The starting design is a 115-residue nanobody that sits against a GCN5-related N-acetyltransferase from Burkholderiaceae, using all three CDR loops and part of its framework. All structures here are computer models, and the effects on binding are predicted from them rather than measured.

Target sequence: MPEPQTITLRSATSHDAELVARLHTLSWQNAYSHILPAAYLSDEAPTEHASRWRRYFDRNEAEWGLVLIAESDGAPIGFVSAERPVDSALGVLLDCLHVLPAYHGSGIGKRMIEAVRAWTRNIGVDKVHLLVLEGNVRAIGFYEHNGWRLAGVETSVIGGAEVAVRTYVIEA

Starting nanobody: EVQLVESGGGLVQAGESLRLSCAASGSIYFIRAWGWYRQPPGKQREGVAAIYSSGSTNYAESVKGRFAISKANAKNTVYLQMNSLRPEDTAVYYCKVLLWGDDYWGQGTQVTVSS

Predicted complex (target, then binder):
Amino acid sequence: MPEPQTITLRSATSHDAELVARLHTLSWQNAYSHILPAAYLSDEAPTEHASRWRRYFDRNEAEWGLVLIAESDGAPIGFVSAERPVDSALGVLLDCLHVLPAYHGSGIGKRMIEAVRAWTRNIGVDKVHLLVLEGNVRAIGFYEHNGWRLAGVETSVIGGAEVAVRTYVIEA
Amino acid sequence: EVQLVESGGGLVQAGESLRLSCAASGSIYFIRAWGWYRQPPGKQREGVAAIYSSGSTNYAESVKGRFAISKANAKNTVYLQMNSLRPEDTAVYYCKVLLWGDDYWGQGTQVTVSS
């Protein structure tokens, strides 16, 4: 019989910047291999993610959002990040939700979303939004099945490629 | 690395219009907000206009009704249409982009409005 997996969520610290960046890159390379340019994912994204997370943790801690790392038996398997709102129209940004492929279907994605929603309520904000690339069929299906509502579609440029990006919103 | 390049500044007569552009390049996949700021001679930098990913806008009281901010996401570009310019609008204008909790600034473009 398979043993129940023990998956924990812990708050990230500044010592986790490199780890979070690696998880972010691995998740993008897996999820976006047929959406974003291969050369961008292999040659540029790792550096961009490393720089992004270093800068994030260099901020004043009062300006940090939420970053939680999911671990299975002490090994990191994913993370979630959310940013404080910049306006009231869309609320908190659920910026990253990444789970390594071996752990898809474990329920950890839903647990991380609920942690973001709880944090959002705790800081007095009533909405969460996220962005997902058009063509990420798995993620779009997951969000719509879990009650997220489409709020808009806009074109963006990622890795030099024009891509459509969907905005989804949910109540906290 | 994110780079912002402003353009469209210059010398104009009072009452005329200018359109500023700011193009972002580099590591950009999500823009939470754009802002235009200005620094008048001998004064501190002040906010002029902002446009958020939602499409919502915000303006300094001194420019409401005269200035309009807009964006073209497919070009990673923000614009500032400045109408009915006054000598008091003379300043170096800067664009700013907010990606997630970190911001980047352009080097600025001079706008001079003569009487």

Numbering is sequential along each chain, not by an antibody scheme. In the binder's CDR1, Ser27 hydrogen-bonds to target Glu48, Tyr29 and Phe30 rest on hydrophobic side chains, and Arg32 reaches the target loop around Val86. CDR2 lies along that same loop, while CDR3 meets the helix bearing target Arg52 and Arg55. Framework residues Lys71 and Asn73 engage target Glu154. Each mutant is compared with the template, meaning the best design so far.

## Mutant 1: Ser56Thr

Problem: What does adding a methyl group in CDR2, through Ser56Thr, do?

Solution: Predicted affinity is essentially unchanged, and the template stays. Serine only grazes target Ala89, and threonine makes no lasting contact, so there seems little to gain or lose at this edge.

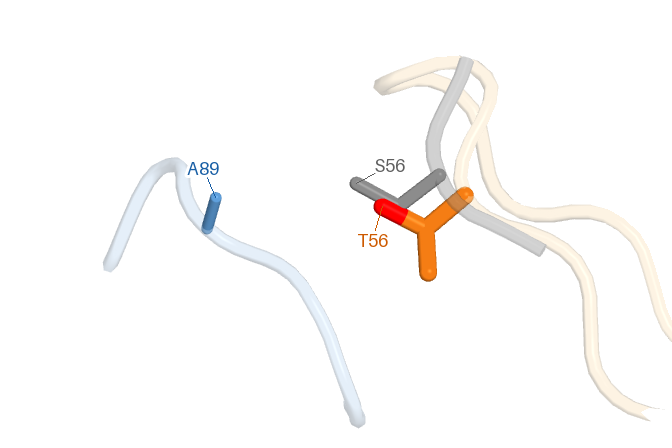
Ser56Thr beside target Ala89, with the old side chain in gray, the new one in orange and the target in blue. The close-ups each come from a single predicted structure, whose polar contacts are dashed; the text counts only contacts that most of the models share.

## Mutant 2: Trp100Phe

Problem: Trp100Phe puts a smaller aromatic ring in CDR3. How does it fare?

Solution: It is a comparable predicted binder and is not adopted. Tryptophan lies against target His24, Arg52 and Asp95. Phenylalanine keeps the latter two and trades His24 for Leu93, apparently an even exchange.

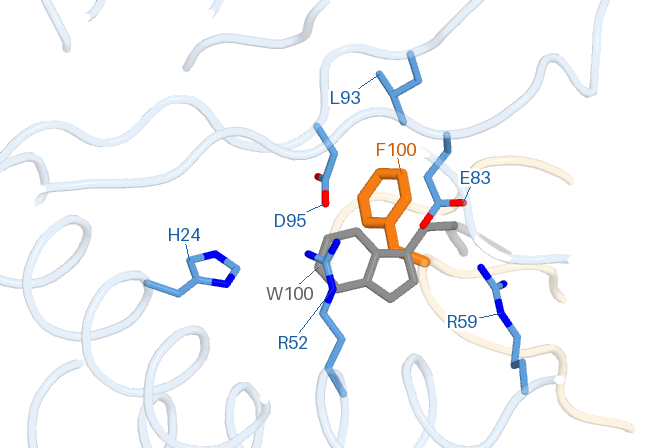
Trp100Phe with target His24, Arg52, Leu93 and Asp95.

## Mutant 3: Tyr29His

Problem: How does the CDR1 swap Tyr29His compare with the template?

Solution: It is expected to reduce affinity, so tyrosine stays. Tyr29 nestles against target Trp28 and Ile158, and its backbone hydrogen-bonds to target Ser156. Histidine retains only the Ile158 contact. Its smaller, more polar ring probably covers this hydrophobic patch less well.

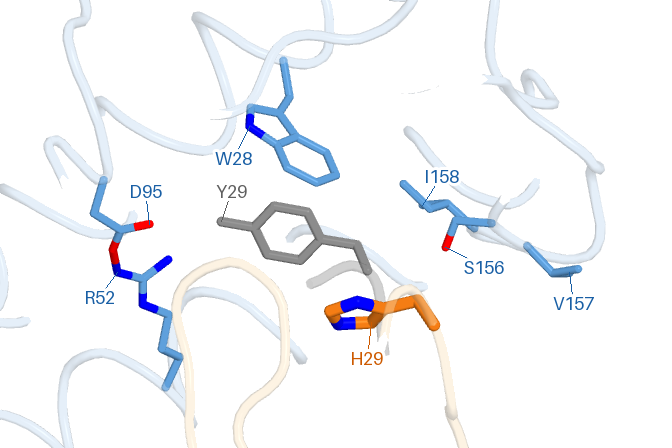
Tyr29His near target Trp28, Ser156 and Ile158.

## Mutant 4: Tyr52Phe

Problem: Tyr52Phe removes a hydroxyl from CDR2. What follows?

Solution: There is no clear predicted gain or loss, and the template stands. Both rings rest on target Val86 and Asp87, suggesting that the hydroxyl adds little.

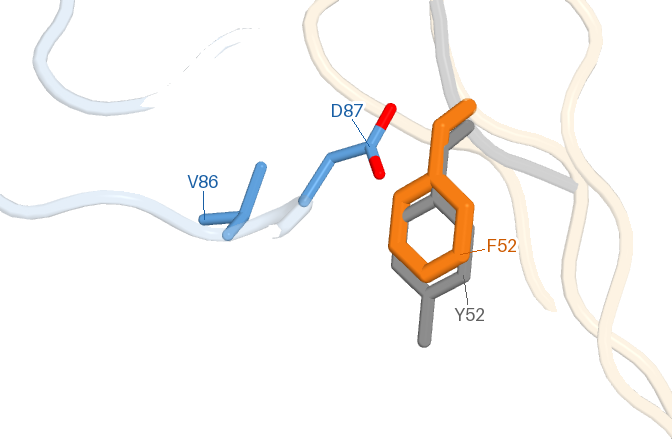
Tyr52Phe beside target Val86 and Asp87.

## Mutant 5: Tyr52Gln

Problem: What happens when Tyr52Gln replaces that ring with an amide?

Solution: The mutant is a poorer predicted binder and is set aside. Where tyrosine lies against target Val86 and Asp87, the glutamine model is too uncertain to assign contacts. A flexible polar chain may fail to replace the ring's packing, but that is conjecture.

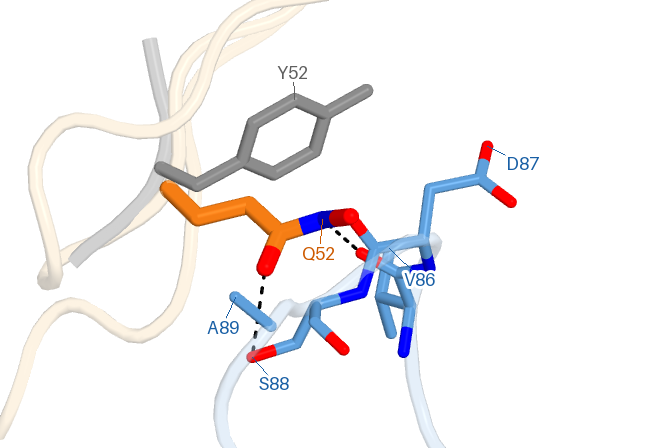
Tyr52Gln with target Val86, Asp87, Ser88 and Ala89.

## Mutant 6: Ser53Asp

Problem: Ser53Asp brings a negative charge to CDR2. What is the effect?

Solution: Predicted binding holds level, so serine remains. It brushes target Leu90 and Glu154, and aspartate also skims His129 and Leu131. Neither engages firmly, which may be why the charge matters little.

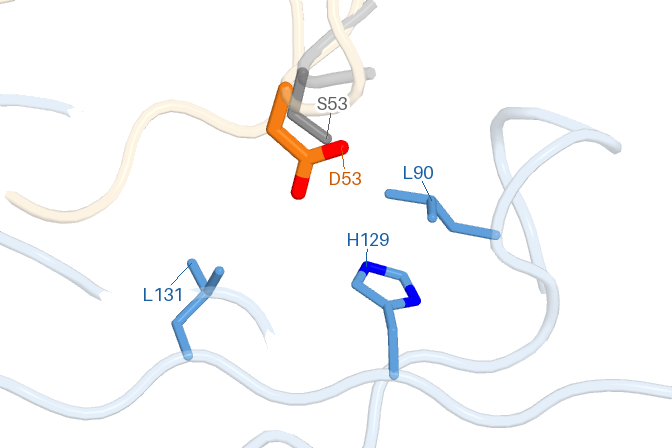
Ser53Asp near target Leu90, His129 and Leu131.

## Mutant 7: Tyr29Asn

Problem: How does the design respond to Tyr29Asn in CDR1?

Solution: The swap brings a predicted loss and is dropped. Tyrosine's packing against target Trp28 and Ile158 and its backbone bond to Ser156 give way to glancing contacts, and the binder shifts.

Binder Ser27 stops packing against target Glu48, while binder Phe30 meets target Ser156. Binder Arg32 leaves target Arg84 and Val86 for a salt bridge with Asp95, close to the target's positive Arg52. The rearrangement suggests that the tyrosine ring helps hold the binder in position.

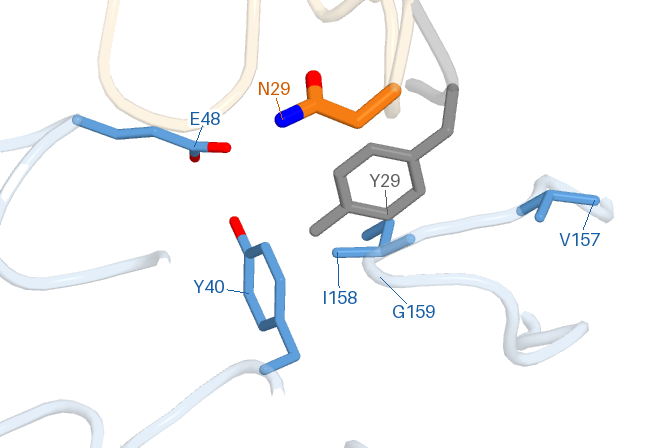
Tyr29Asn, with the old binder laid onto the new pose, near target Tyr40, Glu48, Val157, Ile158 and Gly159.

## Mutant 8: Trp100Arg

Problem: Trp100Arg exchanges a CDR3 ring for a positive charge. How does it fare?

Solution: It is expected to enhance affinity and becomes the template. Arginine gives up tryptophan's contact with target His24 but still lies against Arg52 and Asp95. It adds a salt bridge to Asp95, and its backbone hydrogen-bonds to target Arg59. These bonds plausibly outweigh repulsion from nearby Arg52.

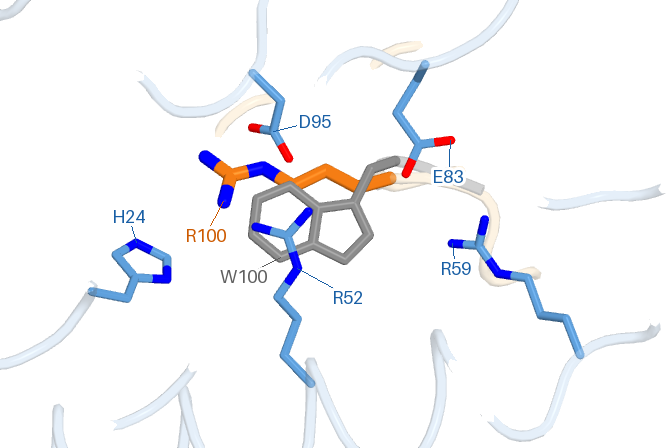
Trp100Arg with target His24, Arg52, Arg59 and Asp95.

## Mutant 9: Tyr52Thr

Problem: With binder Arg100 in place, what does Tyr52Thr do in CDR2?

Solution: Expected affinity is about the same, and the swap is not kept. Threonine preserves the packing against target Val86 and Asp87 and adds a hydrogen bond to Asp87, but binder Leu98 loses touch with Val86. The changes may cancel. A ring does not appear essential here.

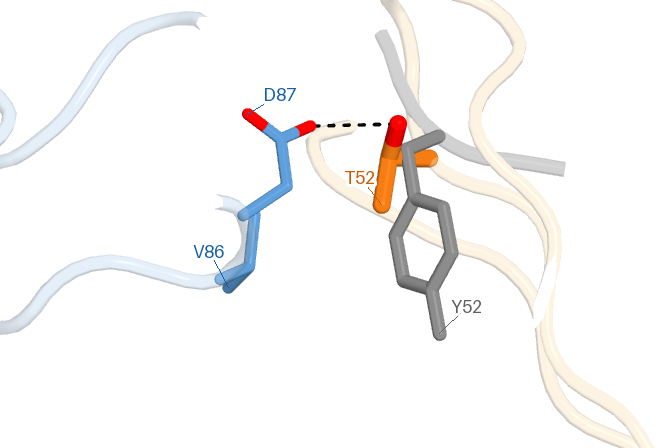
Tyr52Thr beside target Val86 and Asp87.

## Mutant 10: Arg32Lys

Problem: Arg32Lys trades one positive CDR1 residue for another. What results?

Solution: A loss is predicted, so arginine stays. Both residues press against target Val86 and Leu93, but lysine forms a salt bridge with target Glu83 in place of arginine's hydrogen bond to the Arg84 backbone. Arginine's reach and flat hydrogen-bonding tip seem to matter more than charge alone.

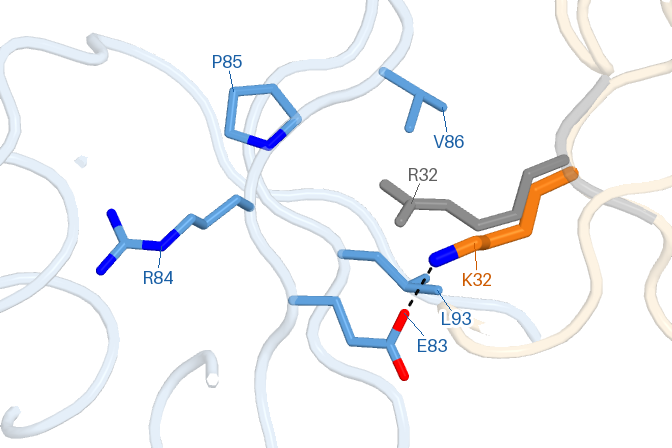
Arg32Lys among target Glu83, Arg84, Val86 and Leu93.

## Mutant 11: Tyr29Arg

Problem: What does a positive charge in CDR1, introduced by Tyr29Arg, do?

Solution: It makes a far poorer predicted binder, which is discarded. Packing against target Trp28 and Ile158 disappears. Arginine instead forms a salt bridge with target Glu48, close to the like-charged Arg55. Elsewhere, binder Arg32 meets target Glu83, and binder Arg100 exchanges its packing against target Arg52 for a backbone hydrogen bond. The salt bridge probably cannot repay both the repulsion and the lost hydrophobic contact.

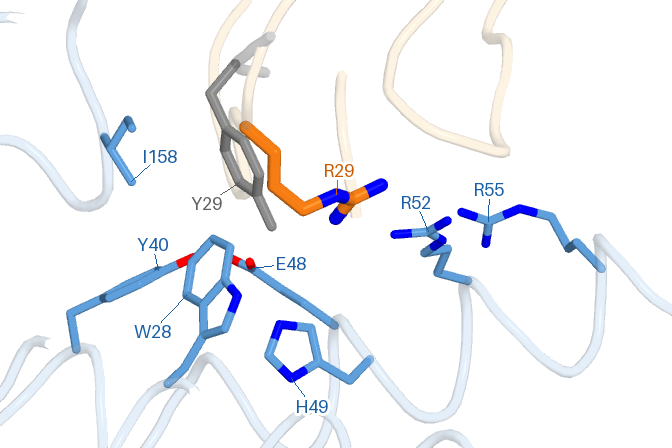
Tyr29Arg with target Trp28, Glu48, Arg55 and Ile158.

## Mutant 12: Ser53Gly

Problem: Ser53Gly removes a CDR2 side chain. How does it compare?

Solution: The swap is predicted to be neutral, leaving the template as it is. Glycine, like serine, only skims target Leu90 and Glu154, so the serine side chain appears to contribute little.

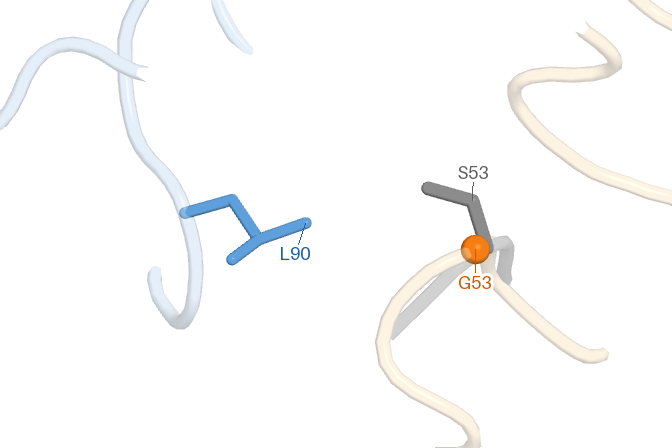
Ser53Gly beside target Leu90.

## Mutant 13: Asp103Glu

Problem: What comes of lengthening an acidic CDR3 side chain with Asp103Glu?

Solution: The result is a predicted gain, and the swap joins the template. Neither residue holds a stable contact with the target, but neighbouring binder Asp102 gains a salt bridge to target Arg59. The benefit may be indirect, through a small adjustment of the loop.

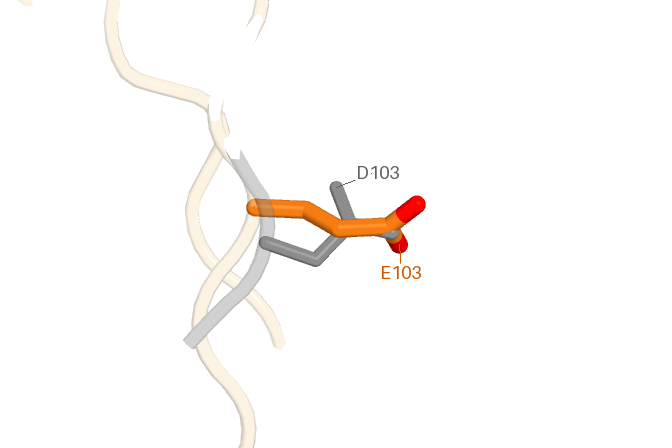
Asp103Glu, with no target residue close enough to be drawn.

## Mutant 14: Ser53Leu

Problem: Ser53Leu places a larger, nonpolar side chain in CDR2. What is the effect?

Solution: This mutant is a better predicted binder and takes over as the template. Where serine only brushes target Leu90 and Glu154, leucine settles against Leu90 and Leu131. It likely buries hydrophobic surface that serine, glycine and aspartate leave largely unused.

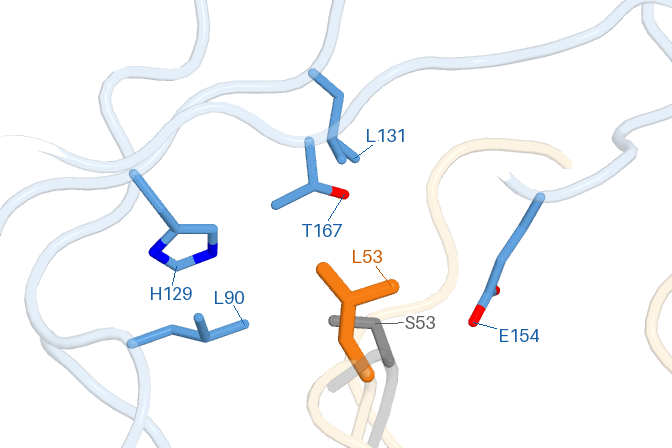
Ser53Leu among target Leu90, His129, Leu131 and Glu154.

## Mutant 15: Arg100Tyr

Problem: How does Arg100Tyr, putting a hydroxyl-bearing ring in CDR3, fare?

Solution: Affinity is expected to fall, so arginine is retained. Both residues lie against target Arg52 and Asp95. The swap removes a like-charge pairing, and binder Tyr29 even gains contacts with target Glu48 and Ser156, so the contacts do not explain the loss. Attraction to Asp95 may favor arginine, although this template's model lacks the earlier salt bridge.

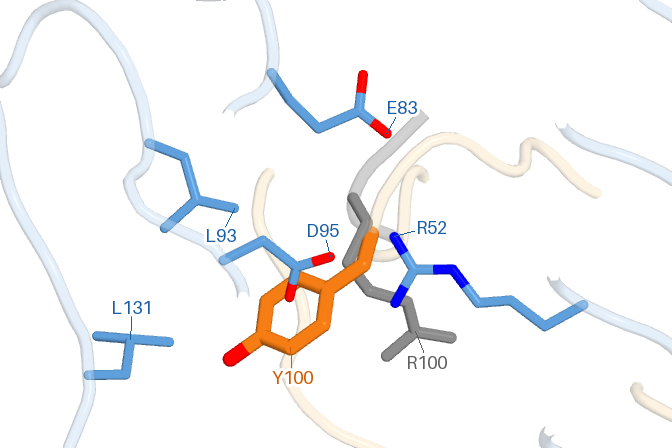
Arg100Tyr with target Arg52, Glu83, Leu93 and Asp95.

## The resulting design

The best design overall is Ser53Leu/Trp100Arg/Asp103Glu, with a large predicted gain over the start and a confidently modelled interface.

Final sequence: EVQLVESGGGLVQAGESLRLSCAASGSIYFIRAWGWYRQPPGKQREGVAAIYLSGSTNYAESVKGRFAISKANAKNTVYLQMNSLRPEDTAVYYCKVLLRGDEYWGQGTQVTVSS

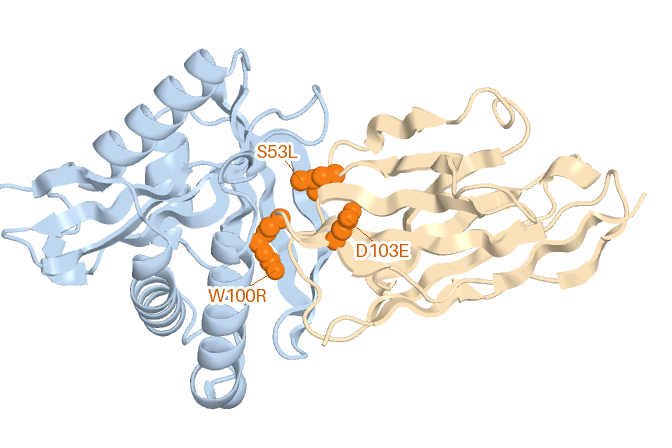
The whole final complex, with the target in pale blue, the binder in pale orange and the Ser53Leu/Trp100Arg/Asp103Glu side chains as orange spheres.

## What this target wants

The predictions favor hydrophobic cover from CDR1 and CDR2: a large aromatic residue at binder position 29, against target Trp28 and Ile158, and leucine at 53, against target Leu90 and Leu131. Binder position 52 accepts tyrosine, phenylalanine or threonine, all of which rest on target Val86 and Asp87.

They also favor arginine at binder position 32, bonding to the target's Arg84 backbone, and at 100, beside target Asp95. Glutamate is preferred to aspartate at binder position 103, apparently indirectly.

Several untested binder residues complete the modelled interface. Phe30 sits among target Trp28, Leu131, Leu133, Ile158 and Val165. Ser54 bonds to target Asp87, Lys71 and Asn73 to target Glu154, and Asp102 and Tyr104 to target Arg55.

In the binder, the predictions argue against lysine at 32, glutamine at 52, a return to an aromatic ring at 100, and histidine, asparagine or especially arginine at 29. At both 29 and 32, a new salt bridge appears to be a poor trade for the contacts it displaces.